# Mutating a minibinder against a staphylococcal CBS domain protein

The target, a CBS domain-containing protein from Staphylococcus: MVQLKDYLTREIVTSDVEENLTSIAQKMAETAVGFLPILQHTNYVGVITDRDIVVKGLANNQTKAGDIMTTNIVTANSEMTIKEATSLMKEHRIYRLLVVDDHKIQGIVTLGDLGVENATQLIGQTVSEISEEQDNN

The starting minibinder, 81 residues long: MSRRFKRRFYELLVKLLEAKESGDEKKIAEVFEEAVDLLPDYLKEIGVDSNAAEMAKEFLKRLPSDPAKILSFIFDVMKSN

Backbone model:
């Protein structure tokens, strides 16, 4: 069984729950990524997206991550298999999955990353099956 | 969406947040103009005709001068969510 821990992007930019939205938007500008996990005392407590800043922060004059962050997102743990994580992402229609163990962020995996690994295994089998079908023609 | 365009969008978001924090109405108006200028570039990137993209820009200039609405519109077009 192939587990998520071998496929994580481990270097991720995070912000503190008390961090102001301007600083968070600056991090988004530097990384070109509109998704940041939020920490409180080193523990994961939520995420903030570029949409959160635009829709919630600007509209309501909110200034801190904790005021607008989303706290009930779907996460995985590092022992979850690629197959399980792929199914979870499909079920919830999400493209990015935060991996958290004991309130500590381990990394992020995308559907693209998991699709490539799943596809690599499936491509091996599918190429064999396609080759057999073409030989039968 | 290009990484360069996302960077421009987020940099504009930073400018707006800073301007609102300081209460600088002149800066807010400048961000509005930059946001309106950003939209044609994005529309052309996704294949919209140049004339149609410029017409959309002129239409947006006639709306209330609220750069957050322009950025929200661009964001919604930029991403499916």
């Amino acid at each position: 069984m192939v587990q998520l821990k071998d496929y994580l992007t481990r270097e991720i930019v995070t912000s503190d729950v008390e961090e102001n939205l301007t600083s968070i938007a600056q991090k988004m500008a530097e990384t070109a990524v509109g998704f940041l996990p939020i920490l409180q005392h080193t523990n994961y407590v939520g995420v903030i997206t570029d949409r959160d800043i635009v829709v919630k922060g600007l509209a309501n004059n909110q200034t801190k991550a904790g005021d607008i962050m989303t706290t009930n997102i779907v996460t995985a743990n590092s022992e979850m298999t690629i197959k399980e994580a792929t199914s979870l992402m499909k079920e919830h229609r999400i493209y990015r999955l935060l991996v958290v163990d004991d309130h500590k962020i381990q990394g992020i995996v995308t559907l693209g990353d998991l699709g490539v690994e799943n596809a690599t295994q499936l491509i091996g089998q599918t190429v064999s099956e396609i080759s057999e079908e073409q030989d039968n023609n | 969406m290009s990484r360069r365009f996302k960077r421009r969008f987020y940099e504009l978001l930073v400018k707006l947040l800073e301007a609102k924090e300081s209460g600088d109405e002149k800066k807010i108006a400048e961000v509005f103009e930059e946001a309106v200028d950003l939209l044609p570039d994005y529309l052309k990137e996704i294949g919209v005709d140049s004339n149609a993209a410029e017409m959309a820009k002129e239409f947006l200039k006639r709306l209330p001068s609220d750069p957050a609405k322009i950025l929200s519109f661009i964001f919604d077009v930029m991403k499916s969510n």

The site is mostly helical and spans two stretches of the target, Asn20 to Gly34 and Asp50 to Asn61, with Arg96 contributed by a strand. The binder faces it with helices 1 and 4.

All structures and binding effects here come from computation, not experiment. Each mutant is compared with the reference, the best design so far. Mutated residues always belong to the binder.

## 1. Leu13 to Asn

Leu13, in helix 1, rests against the target's Ala25, Ile53, Val54 and Leu58. What happens with asparagine here?

The mutant ranks far lower, and the model cannot place it reliably. A polar amide probably suits this hydrophobic patch poorly, since burial costs it its hydrogen bonds to water.

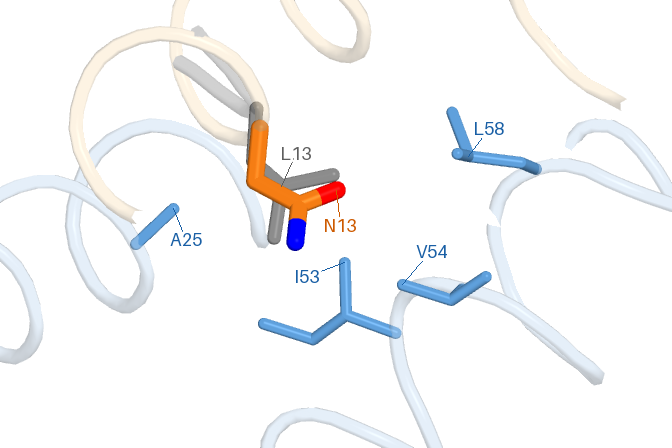
Leu13 to Asn, overlaid on the reference pose by Ala25, Ile53, Val54 and Leu58, with the old side chain gray, the new one orange and target residues blue. Each close-up shows one of several predicted models, with close polar atoms joined by dashes; some don't hold up in repeat predictions, and the text doesn't count them.

## 2. Tyr10 to Met

Tyr10, in helix 1, touches the target's Met28, Ala29, Ala32 and Val33, and hydrogen-bonds to Asp50 and the Gly34 backbone. How does methionine compare?

It gives a poorer predicted binder, with an uncertain pose. Methionine is hydrophobic but lacks the ring and hydroxyl that likely let tyrosine pack and hydrogen-bond at once.

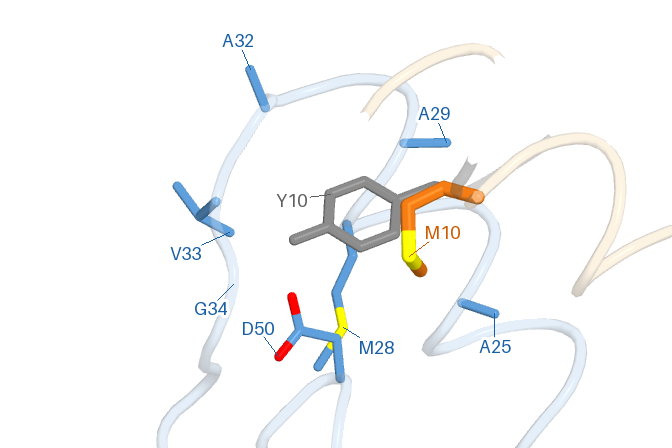
Tyr10 to Met, with the target's Met28, Ala29, Ala32, Val33, Gly34 and Asp50.

## 3. Lys20 to Val

Lys20, further along helix 1, hydrogen-bonds to the target's Asn61 and the backbone of Leu58. What does valine do?

The modelled interaction gets weaker, and no dependable pose emerges. Valine's side chain cannot form hydrogen bonds, which may explain the drop.

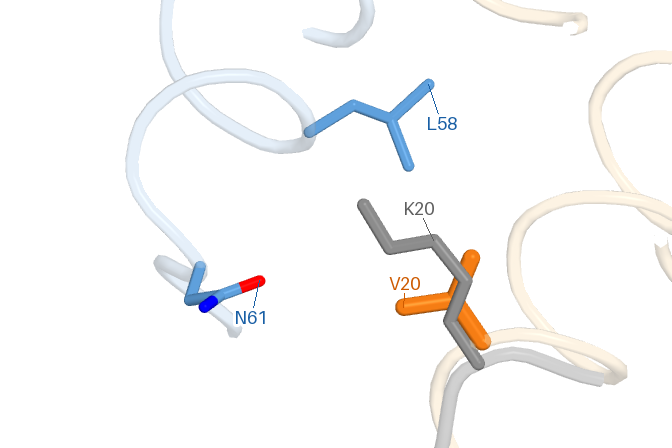
Lys20 to Val, beside the target's Leu58 and Asn61.

## 4. Arg7 to Asp

Arg7, in helix 1, donates a hydrogen bond to the backbone of the target's Ala29. How does aspartate fare?

By the model, this mutant is less likely to bind, and its placement is unclear. Aspartate cannot donate that bond, and its charge may be unwelcome near the target's Glu30.

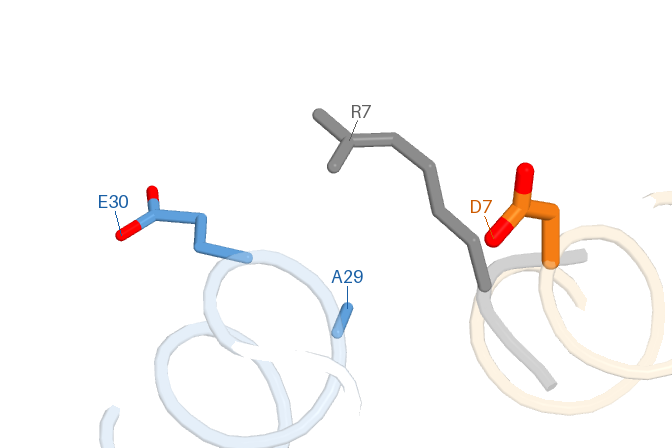
Arg7 to Asp, near the target's Ala29 and Glu30.

## 5. Leu16 to Asn

Leu16, in helix 1, leans on the target's Leu58. What is the effect of asparagine?

The result is far inferior by the score, with no trustworthy arrangement of the complex. Asparagine offers little nonpolar surface and is a poor helix former, and either could contribute.

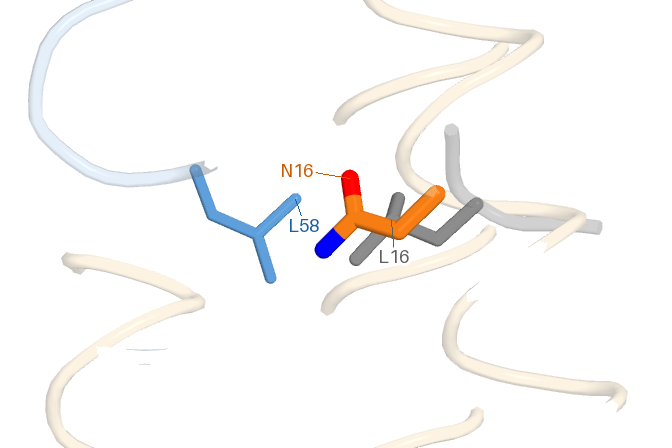
Leu16 to Asn, next to the target's Leu58.

## 6. Lys20 to Ile

Lys20 still bonds to the target's Asn61 and Leu58 backbone. What if isoleucine takes its place?

This mutant ranks lower and cannot be positioned with confidence. As with valine, the missing polar tip is the likely cause, and an extra carbon does not compensate.

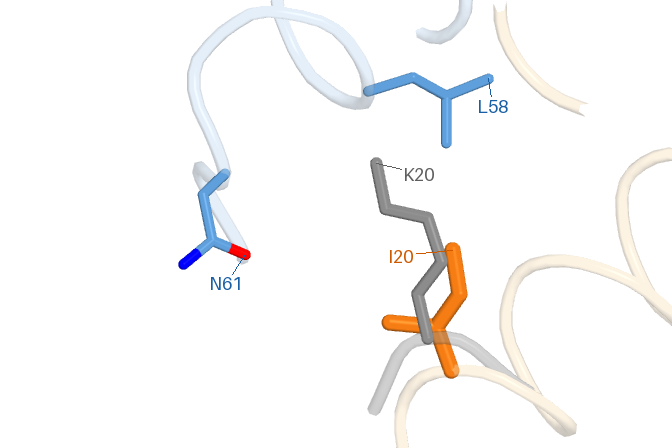
Lys20 to Ile, with the target's Leu58 and Asn61.

## 7. Arg3 to Phe, Ala68 to Leu and Phe75 to Trp

Arg3, in helix 1, touches the target's Ala32 and hydrogen-bonds to the Thr31 backbone. In helix 4, Ala68 meets the target's Leu58, and Phe75 lies against Asp50 and Arg51. What do these mutations do together?

They make a much poorer predicted binder whose pose is unresolved. A lost hydrogen bond or crowding by larger side chains could be responsible, but no single mutation can be blamed.

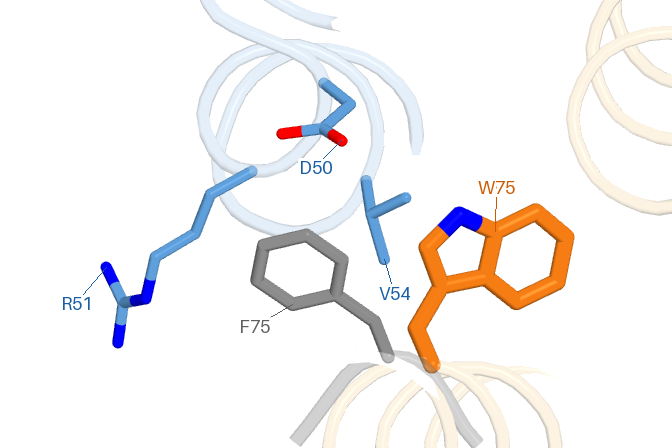
Phe75 to Trp, overlaid on the reference pose by the target's Asp50, Arg51 and Val54.

## 8. Lys20 to Gln

How does glutamine perform where Lys20 bonds to the target's Asn61 and Leu58 backbone?

The mutant ranks about level, so the reference stays. Gln20 keeps both hydrogen bonds and also packs against Leu58, while some contacts elsewhere shift. Taken with valine and isoleucine, this suggests that the position needs a long hydrogen-bond donor, with charge optional.

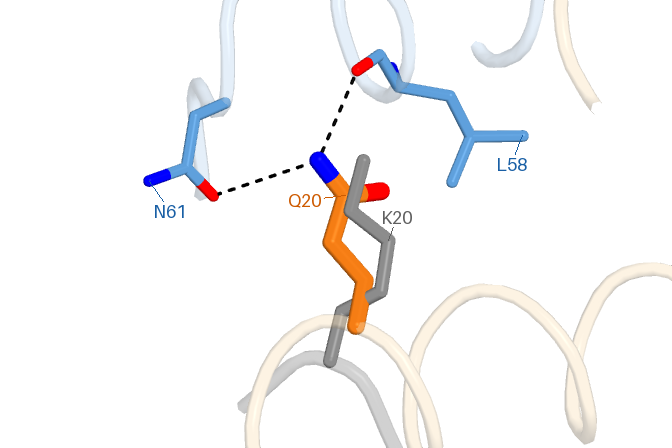
Lys20 to Gln, alongside the target's Leu58 and Asn61.

## 9. Pro67 to Met

Pro67, in helix 4, has no lasting contact with the target. Does methionine change anything?

The modelled interaction is essentially unchanged, and the mutation is not kept. Neighboring Ala68 gains a contact with the target's Ala59, but Met67 stays off the interface, probably why it matters so little.

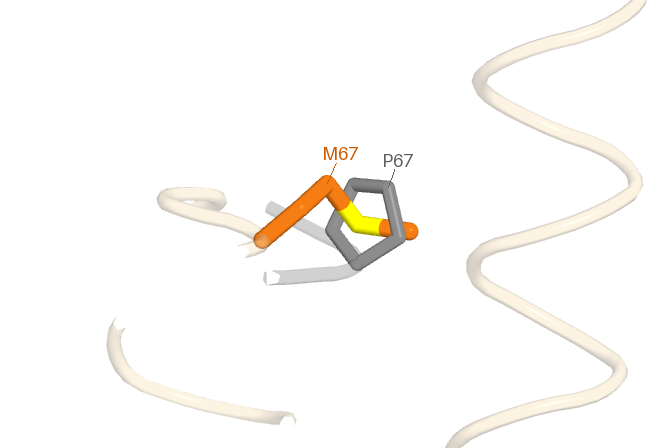
Pro67 to Met, with no target residue close enough to show.

## 10. Lys79 to Glu

Lys79, in helix 4, also makes no steady contact with the target. What follows from reversing its charge?

The mutant is more likely to bind, by the model, and becomes the reference. The contacts do not explain this, since Glu79 comes close to the target's Asp50, a like charge. Attraction to the adjacent Arg51 might outweigh that repulsion.

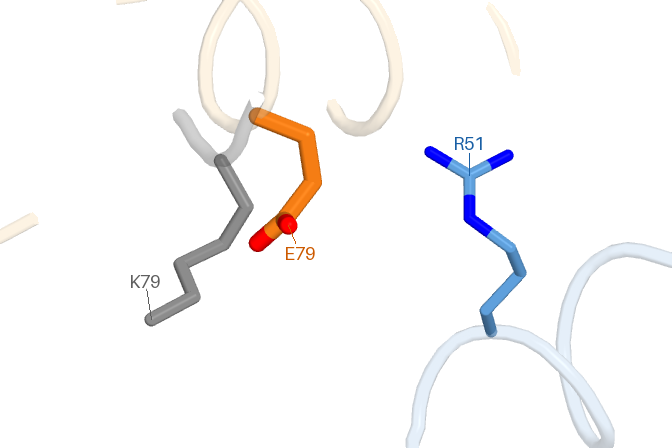
Lys79 to Glu, near the target's Arg51.

## 11. Leu13 to Ile

Leu13 sits among the target's Ala25, Ile53, Val54 and Leu58. How does its isomer compare?

The two are about equal by the score, and leucine stays. Ile13 touches only Val54. Elsewhere, the binder's Leu71 gains contact with Val54, while Arg3, Phe9 and Ala68 lose contacts. Given the asparagine result, hydrophobic character seems to matter more here than exact shape.

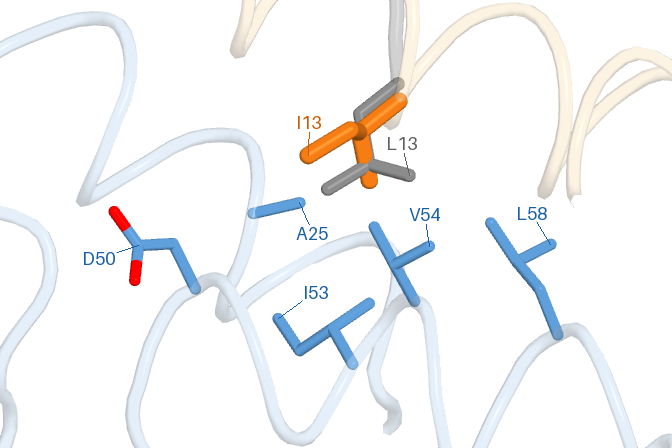
Leu13 to Ile, among the target's Ala25, Asp50, Ile53, Val54 and Leu58.

## 12. Val14 to Ala

Val14, in helix 1, contacts the target's Ala25 and Gln26. What does a smaller side chain do?

The modelled interaction gets stronger, and this mutant is the new reference. Ala14 touches the same residues, while the binder's Glu18 loses contact with the target's Thr22. Contacts alone do not account for the gain, but alanine favors helices more than valine does and may fit more easily.

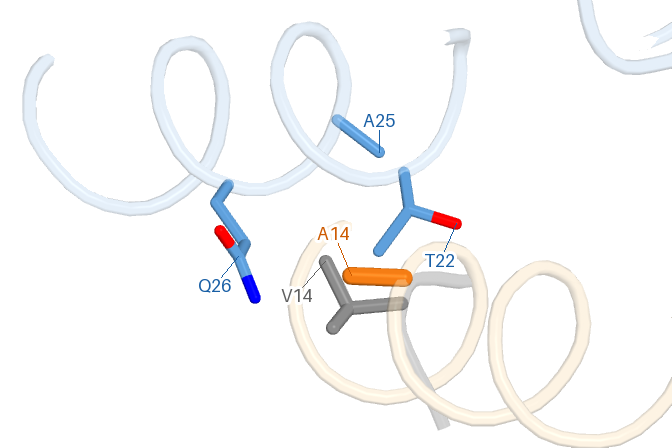
Val14 to Ala, facing the target's Thr22, Ala25 and Gln26.

## 13. Tyr10 to Trp

Tyr10 packs against the target's Met28, Ala29, Ala32 and Val33, and both touches and hydrogen-bonds to Gly34 and Asp50. What happens with a larger ring?

The mutant ranks far lower. Trp10 retains the packing and the Asp50 bond but loses the bond to the Gly34 backbone. Methionine also ranked lower, so the pocket appears to favor tyrosine's particular shape and hydroxyl.

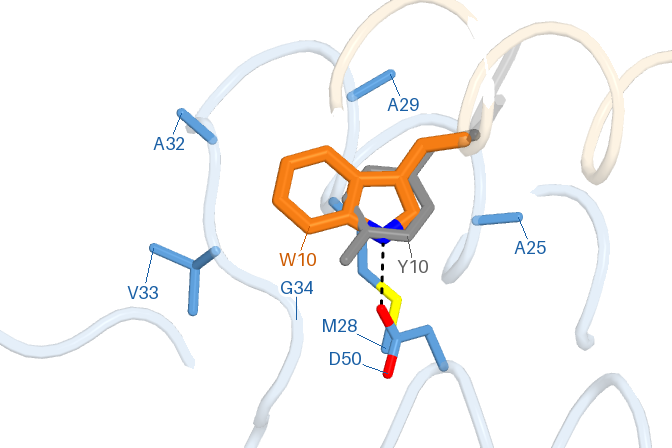
Tyr10 to Trp, amid the target's Met28, Ala29, Ala32, Val33, Gly34 and Asp50.

## 14. Leu16 to Thr

Leu16 lies against the target's Leu58. How does threonine fare?

Predicted binding holds about steady, and the reference is unchanged. Thr16 only grazes Leu58, so a large side chain seems unnecessary. Its methyl group may preserve some nonpolar character that asparagine lacks.

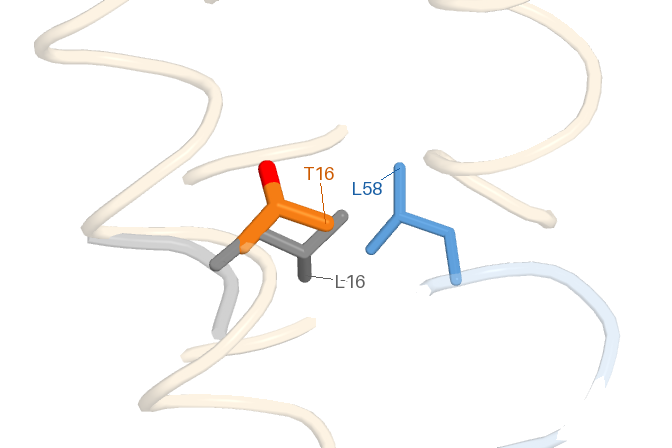
Leu16 to Thr, beside the target's Leu58.

## 15. Leu17 to Phe

Leu17, in helix 1, nestles against the target's Leu21, Thr22, Ile53 and Leu58. What does an aromatic ring do here?

The mutant is a comparable predicted binder and is not carried forward. Phe17 keeps those contacts and adds the target's Gly57. However, the binder's Leu13 loses Ala25 and Val54, and Leu16 loses Leu58, so gains and losses may cancel.

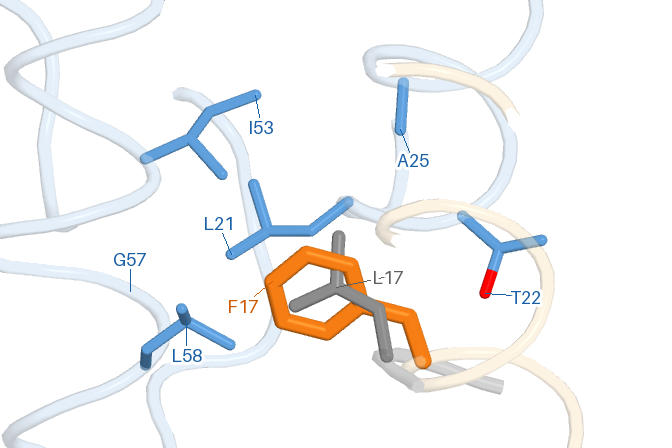
Leu17 to Phe, with the target's Leu21, Thr22, Ala25, Ile53, Gly57 and Leu58.

## 16. Leu16 to Thr, Ser22 to Lys and Phe75 to Leu

Leu16 touches the target's Leu58, Ser22 in helix 1 has no steady partner, and Phe75 now meets the target's Asp50, Arg51 and Val54. How does this combination perform?

It is superior by the score and becomes the reference. Thr16 packs against Leu58, Lys22 stays off the interface, and Leu75 keeps Asp50 and Arg51 but loses Val54. Thr16 alone made little difference, which points to the other mutations or the combination. The contacts offer no clear explanation.

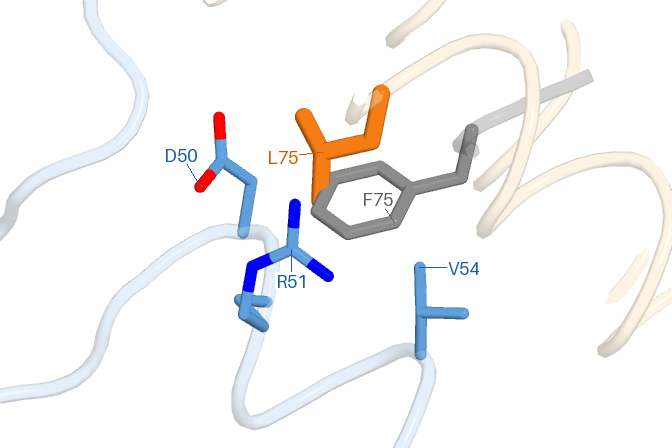
Phe75 to Leu, against the target's Asp50, Arg51 and Val54.

## What the target wants

The best design carries Ala14, Thr16, Lys22, Leu75 and Glu79. It ranks far higher than the start, and its interface is predicted with confidence.

Its sequence: MSRRFKRRFYELLAKTLEAKEKGDEKKIAEVFEEAVDLLPDYLKEIGVDSNAAEMAKEFLKRLPSDPAKILSFILDVMESN

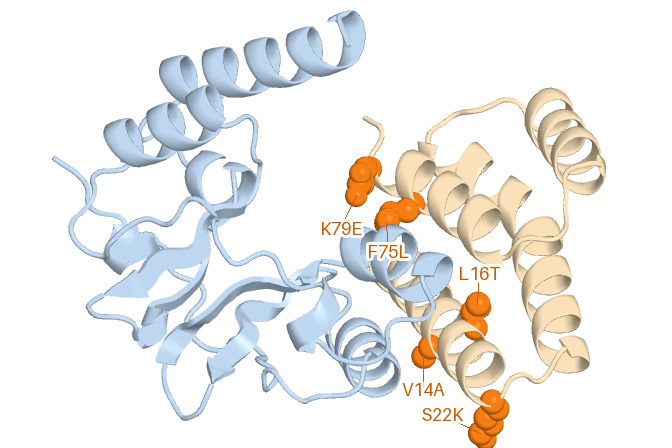
The whole complex, with the target pale blue, the binder pale orange and the mutated side chains as orange spheres.

Along binder helix 1, the predictions favor Tyr10, bonded to the target's Gly34 and Asp50, and hydrophobic residues at 13 and 17 against the patch around Ile53 and Leu58. They prefer alanine to valine at 14, accept leucine or threonine at 16, and favor a long donor such as lysine or glutamine at 20.

On helix 4, they favor glutamate over lysine at 79. In the best design, both Glu79 and Asp76 form salt bridges with the target's Arg51, while Ala68, Leu71 and Leu75 supply packing.

The predictions argue against asparagine at 13 or 16, methionine or tryptophan at 10, valine or isoleucine at 20, aspartate at 7, and the combination of Phe3, Leu68 and Trp75.